A minibinder and its mutants on the surface of YfcL

The target was YfcL, a small protein from bacteria of the order Alteromonadales. Its site consisted of neighbouring helices, bearing nonpolar side chains among charged ones, together with a loop at the end of the chain.

The target sequence was: MKNTLKSIQYGMLDCIEGEEEPAYTADDVTACITLLLEFMSTMESSEQTITTSTDHVDTLIVSLNTLNEECHNDLIAADEREEIRQFIEKVLLSAQVEMTMAVWPE

The starting design, a helical minibinder of 77 residues, was: MTERQRRLMEFRRSLEEAEQVVFQFVMALLEKPDSDAEIERKIRTILRFFGVSPEYVQLAVEEVLEIAAARRAAARQ

Here is the predicted structure of the unmutated complex.
């Protein structure tokens, strides 16, 4: 999980390195990483169900989308989105979220 | 078999096979006492972020809201 966060952070910072007019700032990168760290801390701090975990993921995604929109959708591009999805999955697995063997209702 | 039925079967199988996390989110939304507007918003927010195509996002919205409505009707009995 921490290696994934470093990859996301360094990828974002690399995109603005040396730019005269970057699309986003290092502070925006820090804000993104902070949201991911807060999500991880929340998931690790208490026992989670699939329902509470879904609420935490919704909150995170809403916050990430809001930040990205403020950055004209340039902070979180497709590659970062994929890495963030992988991070979310790793956090969910680490928290041992109980999954229900559900089927689609008839 | 209609084209809609075929697409629904493919969508359901895709969620169950390759998108375990997405499937769990959809099932969790069915368990919550959210309004229809909140259910739709959460589905669109989460599934779009996880890369689900717009066509399948729309199918998921329609299916989950139909199931939620059926559950509300059953709960009144």
């Amino acid at each position: 999980m921490k290696n994934t966060l470093k990859s996301i952070q360094y990828g974002m910072l690399d995109c603005i390195e040396g730019e005269e007019e970057p699309a986003y700032t290092a502070d925006d990168v820090t804000a993104c990483i902070t949201l991911l760290l807060e999500f991880m801390s929340t998931m690790e701090s208490s026992e989670q169900t699939i329902t509470t975990s879904t609420d935490h993921v919704d909150t995170l995604i809403v916050s990430l989308n809001t930040l990205n929109e403020e950055c004209h959708n340039d902070l979180i591009a497709a590659d970062e989105r994929e890495e963030i999805r992988q991070f979310i999955e790793k956090v969910l697995l680490s928290a041992q979220v109980e999954m229900t063997m559900a089927v689609w209702p008839e | 078999m209609t084209e809609r039925q075929r697409r629904l079967m493919e969508f359901r199988r895709s969620l169950e096979e390759a998108e375990q996390v997405v499937f769990q989110f959809v099932m969790a939304l069915l368990e919550k006492p959210d309004s229809d507007a909140e259910i739709e918003r959460k589905i669109r927010t989460i599934l779009r972020f996880f890369g689900v195509s717009p066509e399948y996002v729309q199918l998921a919205v329609e299916e989950v809201l139909e199931i939620a409505a059926a559950r509300r009707a059953a709960a009144r009995q």

All structures and outcomes described here were computed, and none was checked by experiment.

In the starting model, the binder's second helix lay across Ile50, Thr54, Val57 and Leu92 of the target. Its third helix covered target Ile61 and paired basic side chains with target Asp55 and Asp58, while several parts of the binder gathered around Trp104 in the target's terminal loop. Each mutant was made from the best design so far, called the parent, and was compared with it.

Leucine in place of binder Phe50 severely compromised predicted affinity for the target. In the parent, this ring on the third helix rested against target Ile61 and Arg85. The mutant could not be placed on the target with confidence, so its contacts were unknown. Since leucine is also nonpolar, the position probably needed the size or flat face of the ring.

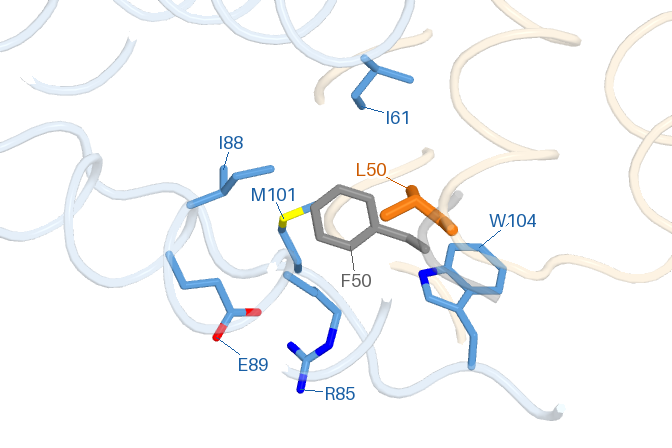
Leucine in place of binder Phe50 is shown near target Ile61, Arg85, Ile88 and Glu89, with the old side chain gray, the new one orange and the target's residues blue. In every panel, a dashed line is a polar contact in that particular model; some don't hold up in repeat predictions, and the text doesn't count them.

Glutamate in place of binder Ala28 amounted to a large downgrade in modelled binding. The alanine, on the second helix, had set its methyl group against target Ile50 and Thr54, and no reliable complex emerged after the edit. A longer, charged side chain would plausibly have crowded this spot and shed water without finding a compensating charge.

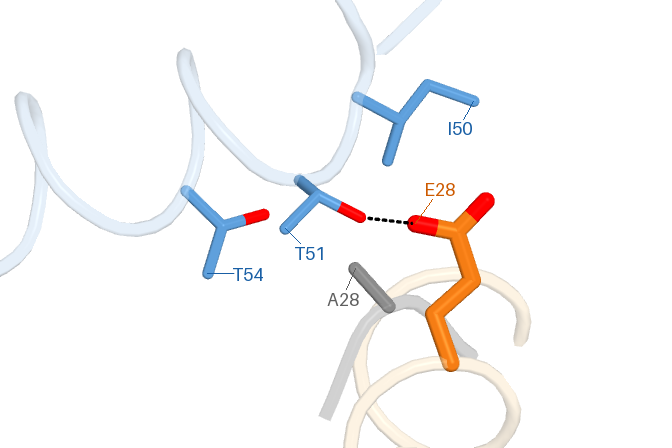
Glutamate in place of binder Ala28 is shown with target Ile50, Thr51 and Thr54.

The mutant with tyrosine in place of binder Phe49 was predicted to be a weaker binder than its parent. Phenylalanine had reached from the third helix to target Ile61, Leu64, Arg81 and Ile84. Tyrosine lost Leu64 but kept the others, and it added contact with target Arg85, including a backbone hydrogen bond. The likely cost was the hydroxyl, a polar addition to a ring that had sat among largely nonpolar groups.

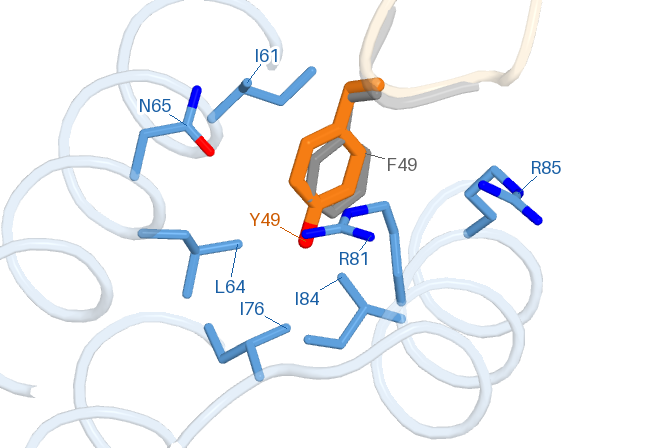
Tyrosine in place of binder Phe49 is shown with target Ile61, Leu64, Arg81, Ile84 and Arg85.

Tyrosine in place of binder Arg41 was classed as strongly affinity-reducing in the prediction. The arginine, on the third helix, had formed a salt bridge with target Asp58, and the mutant had no dependable binding geometry. Tyrosine can donate a hydrogen bond but carries no positive charge, so loss of the ion pair may have contributed.

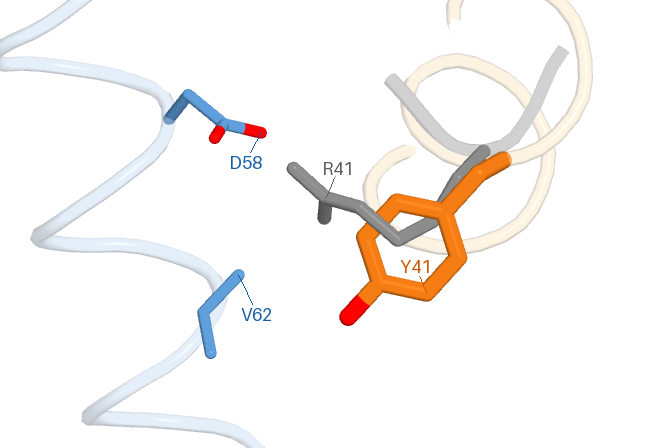
Tyrosine in place of binder Arg41 is shown with target Asp58 and Val62.

By the calculation, lysine in place of binder Arg41 appeared to compromise binding severely. Lysine kept the charge that had paired with target Asp58, yet the complex again became uncertain. Together, the two mutants suggested a need for arginine itself, whose guanidinium group reaches farther and can engage both oxygens of a carboxylate.

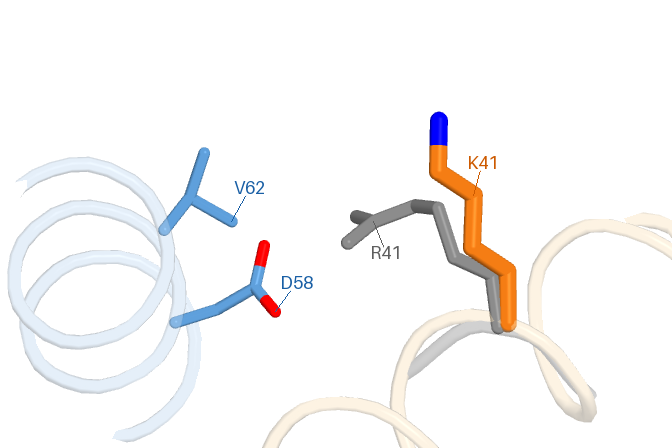
Lysine in place of binder Arg41 is shown with target Asp58 and Val62.

Arginine in place of binder Val26 lowered the computed affinity. The valine, on the second helix, had touched target Trp104, whereas arginine found no lasting partner on the target. The binder shifted, and its Phe11, Arg12 and Leu15 also lost contact with that tryptophan. A long, charged side chain seemed to have disrupted the whole cluster around the indole ring.

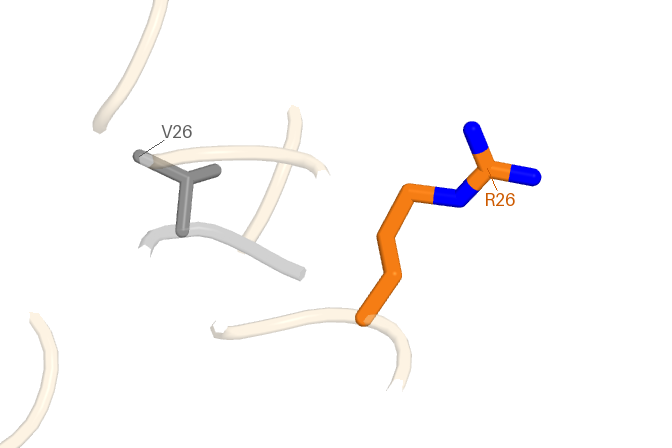
Arginine in place of binder Val26 is shown with the parent laid onto the new pose and no target residue near enough to be drawn.

Asparagine in place of binder Phe49 represented a large downgrade in expected binding. Where the ring had lain among target Ile61, Leu64, Arg81 and Ile84, no trustworthy arrangement was obtained for the amide. Asparagine is both smaller and more polar than phenylalanine. Its heavier penalty compared with tyrosine implied that this position favored a bulky ring, preferably a wholly nonpolar one.

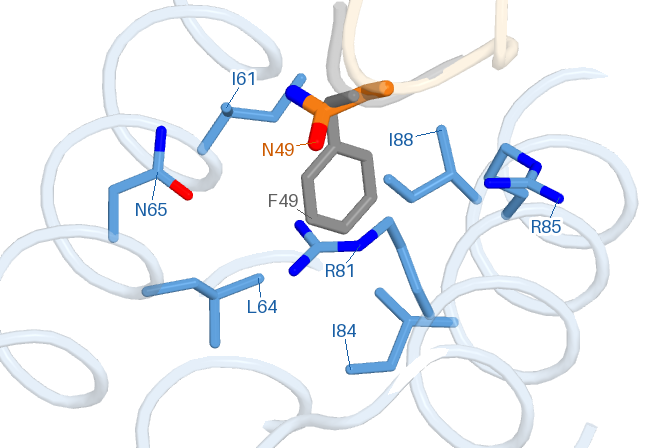
Asparagine in place of binder Phe49 is shown laid onto the parent's pose, with target Ile61, Leu64, Arg81 and Ile84.

A mutant was built with glutamate in place of binder Val21, and it was modelled as weaker than the parent. Valine, on the second helix, had contacted target Glu89 and Leu92. Glutamate lost the leucine and brought its negative charge close to Glu89, making repulsion a likely cause. Elsewhere, binder Phe25 gained target Met99, while binder Gln24 and Val26 parted from target Ile50 and Trp104, respectively.

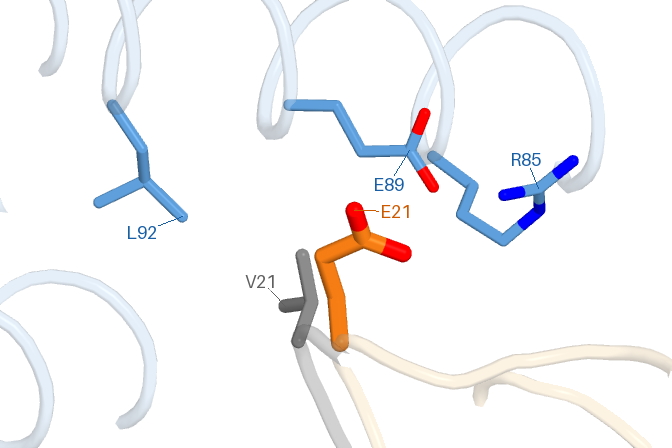
Glutamate in place of binder Val21 is shown with target Arg85, Glu89 and Leu92.

Leucine in place of binder Phe25 was classed as strongly affinity-enhancing in the prediction. Phenylalanine had projected from the second helix onto target Thr54, Val57 and Leu92. Leucine kept these neighbours, added target Ile50 and Ser53, and made a backbone hydrogen bond with Thr54. The smaller side chain may have let the helix settle more closely.

Contacts changed elsewhere too. Binder Leu29 met target Thr54, binder Val21 exchanged target Glu89 for Met99, and binder Leu8 reached target Trp104 as binder Phe11 and Leu15 left it. This mutant became the parent.

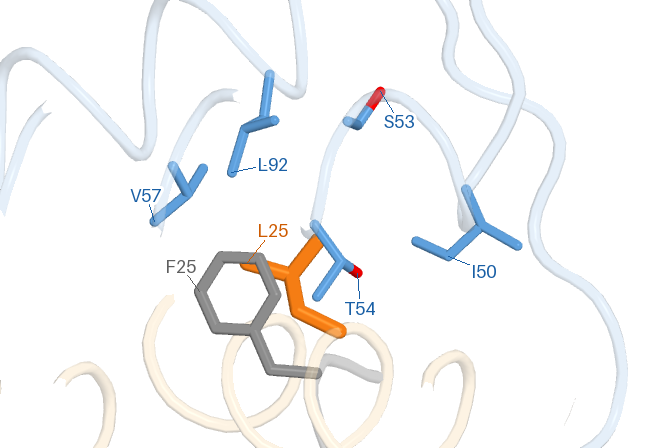
Leucine in place of binder Phe25 is shown with target Ile50, Ser53, Thr54, Val57 and Leu92.

In the model, phenylalanine in place of binder Leu30 appeared to boost binding. The leucine, late in the second helix, had made no consistent contact with the target, but the ring reached Ala102 in the target's loop. Binder Met9 now touched target Trp104, binder Arg12 hydrogen-bonded to that tryptophan's backbone, and binder Glu17 met target Leu93. Binder Val21 and Leu25 lost target Met99 and Val57, respectively. The added nonpolar surface may have helped to seat the loop. The edit was carried forward with Leu25 in the new parent.

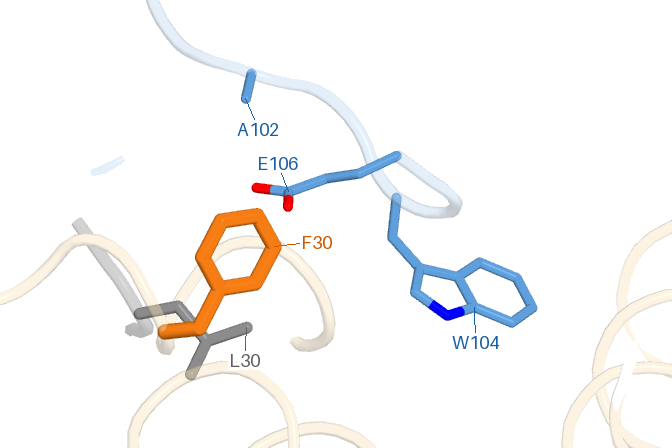
Phenylalanine in place of binder Leu30 is shown with target Ala102, Trp104 and Glu106.

Lysine in place of binder Ala18 compromised predicted affinity. Alanine, at the start of the second helix, had lain against target Glu89 and Leu93. Lysine retained only Glu89 and, despite its opposite charge, formed no salt bridge with it. Binder Glu17 also lost target Leu93, and binder Arg12 lost its hydrogen bond to target Trp104. The long side chain probably fitted poorly where the two proteins approached closely.

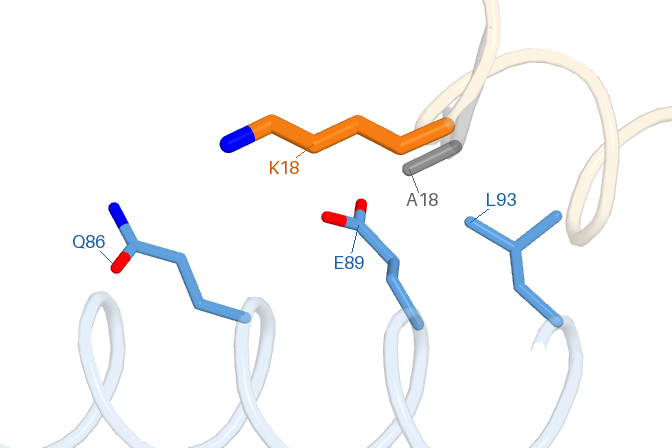
Lysine in place of binder Ala18 is shown with target Gln86, Glu89 and Leu93.

Isoleucine in place of binder Leu8 was a downgrade to computed binding. Both isomers touched target Trp104 from the first helix, but in the mutant binder Glu63 lost its hydrogen bond to that tryptophan, while binder Val21 regained target Met99. Branching nearer the backbone may have altered the fit around the indole, although the contact at the edited position did not itself explain the loss.

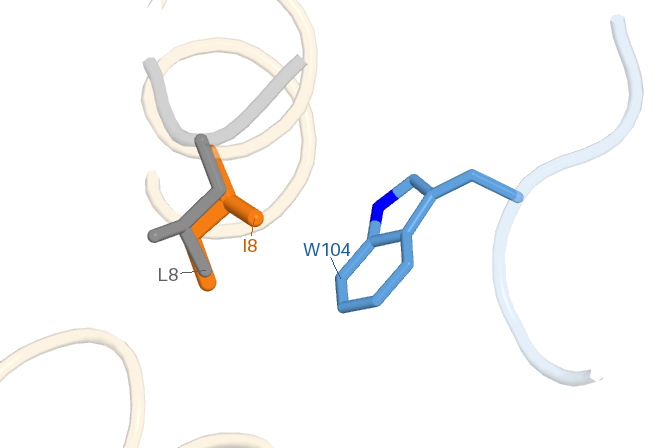
Isoleucine in place of binder Leu8 is shown with target Trp104.

The mutant with glycine in place of binder Ala18 was predicted to bind about as well as the parent. Without the methyl group, the position only grazed target Glu89 and Leu93. Binder Arg12 left target Trp104 and formed a salt bridge with target Glu106. Either the methyl contributed little or the new ion pair offset its loss. Set beside lysine, glycine suggested that this position tolerated trimming better than a long, charged addition. The parent kept its alanine.

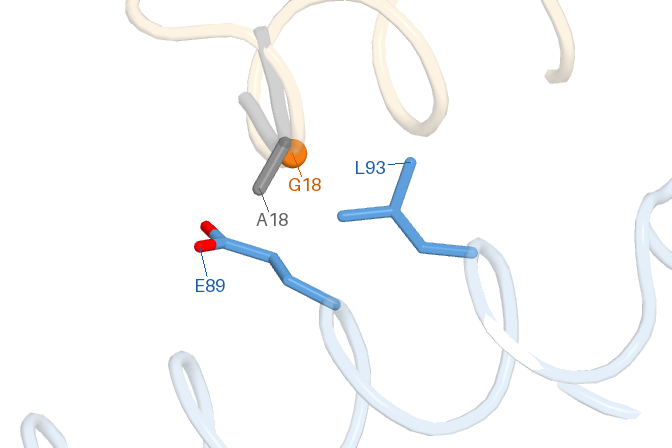
Glycine in place of binder Ala18 is shown with target Glu89 and Leu93.

Valine in place of binder Thr45 was classed as affinity-neutral in the prediction. Both residues leaned on target Ile61 from the third helix. They have nearly the same branched shape, with a methyl in valine where threonine has a hydroxyl, so the hydroxyl seemed dispensable. The edit was not carried forward.

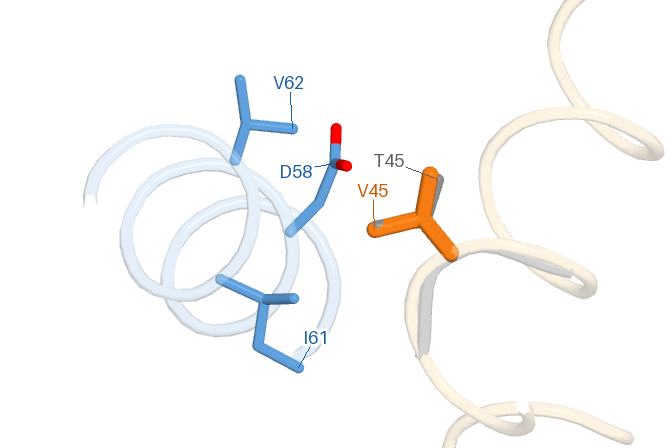
Valine in place of binder Thr45 is shown with target Asp58, Ile61 and Val62.

By the calculation, alanine in place of binder Lys32 appeared to be neutral. From the loop after the second helix, lysine had touched target Thr51 and formed a salt bridge with target Asp55. Alanine kept neither interaction, and binder Glu17 and Ala18 drew away from target Leu93. The ion pair may have mattered little because binder Lys42 also paired with Asp55, or because water weakens exposed salt bridges. The parent was retained.

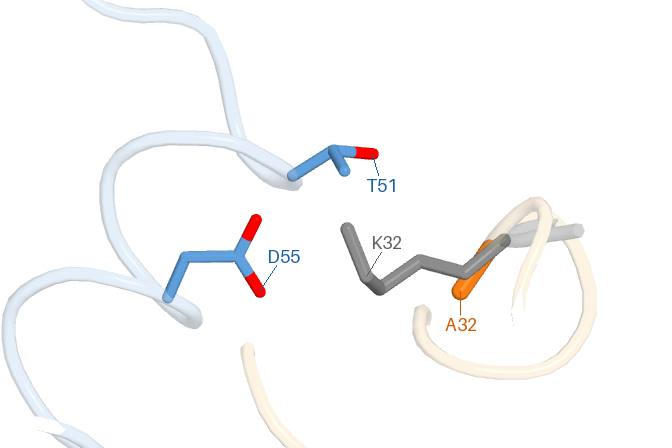
Alanine in place of binder Lys32 is shown with target Thr51 and Asp55.

Histidine in place of binder Thr45 sharply reduced the expected affinity. Threonine had fitted against target Ile61, but the mutant yielded no credible placement on the target. Since valine had been tolerated, the likeliest explanation was that the imidazole ring was too large for a space suited to a compact side chain.

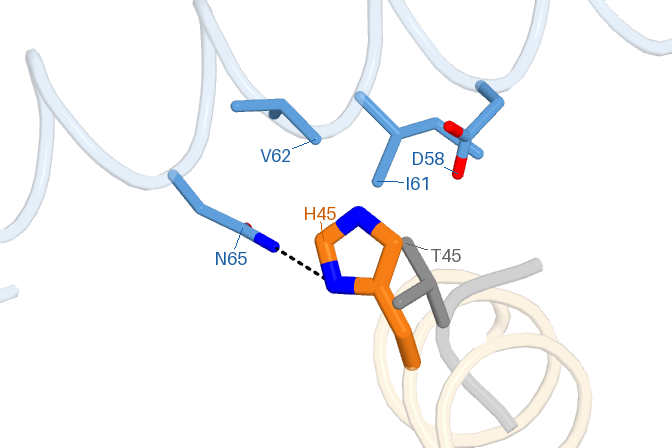
Histidine in place of binder Thr45 is shown with target Asp58, Ile61, Val62 and Asn65.

Isoleucine in place of binder Glu31 could be regarded as a neutral edit for modelled binding. Glutamate, at the end of the second helix, had contacted target Met101 and hydrogen-bonded to the backbone of target Ala102. Isoleucine kept Met101 and traded the hydrogen bond for contact with target Thr51. Binder Arg12 lost its hydrogen bond to target Trp104, and binder Glu17 and Ala28 lost target Leu93 and Ile50, respectively. New packing may have balanced these losses, or they may have been worth little. The edit was not kept.

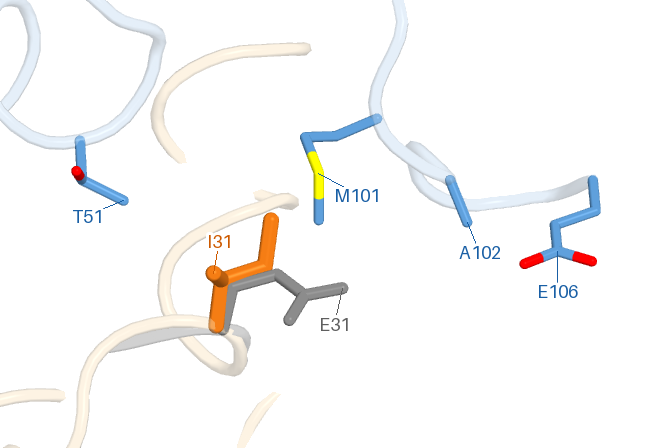
Isoleucine in place of binder Glu31 is shown with target Thr51, Met101 and Ala102.

The best design overall carried leucine in place of Phe25 and phenylalanine in place of Leu30. Its interface was modelled with confidence, and it was predicted to bind far better than the starting design.

Its sequence was: MTERQRRLMEFRRSLEEAEQVVFQLVMALFEKPDSDAEIERKIRTILRFFGVSPEYVQLAVEEVLEIAAARRAAARQ

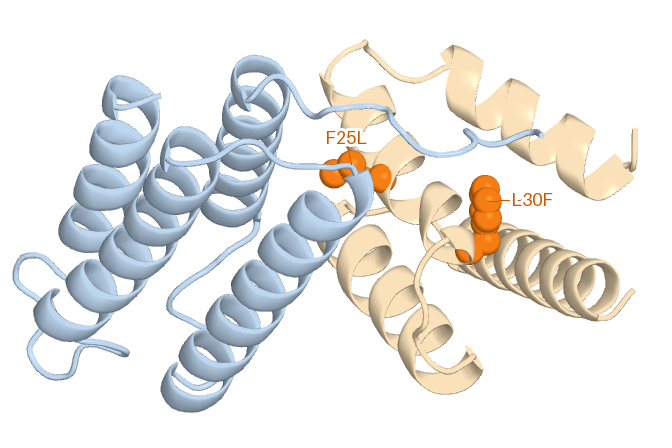
The whole final complex is shown with the target pale blue, the binder pale orange and the side chains that differ from the start as orange spheres.

The predictions favored a binder whose second and third helices carried the interface with closely fitted side chains. On the third helix, they favored phenylalanine at positions 49 and 50, against the target surface around Ile61, Ile84 and Arg85. They also favored a compact threonine or valine at binder position 45, and arginine at binder position 41, where lysine was no substitute opposite target Asp58.

On the binder's second helix, they favored leucine over phenylalanine at position 25, facing target Ile50, Thr54 and Leu92, but the reverse at position 30, facing target Ala102. Alanine suited binder position 28, alanine or glycine position 18, and valine positions 21 and 26. Around target Trp104, they favored an intact cluster of binder side chains, with leucine preferred to isoleucine at position 8. The polar contacts of binder Glu31 and Lys32 could each be given up at little predicted cost.

The predictions disfavored long or bulky side chains where small ones lay against the target, an acid beside target Glu89, arginine at binder position 26, and smaller or more polar replacements for the rings of the third helix.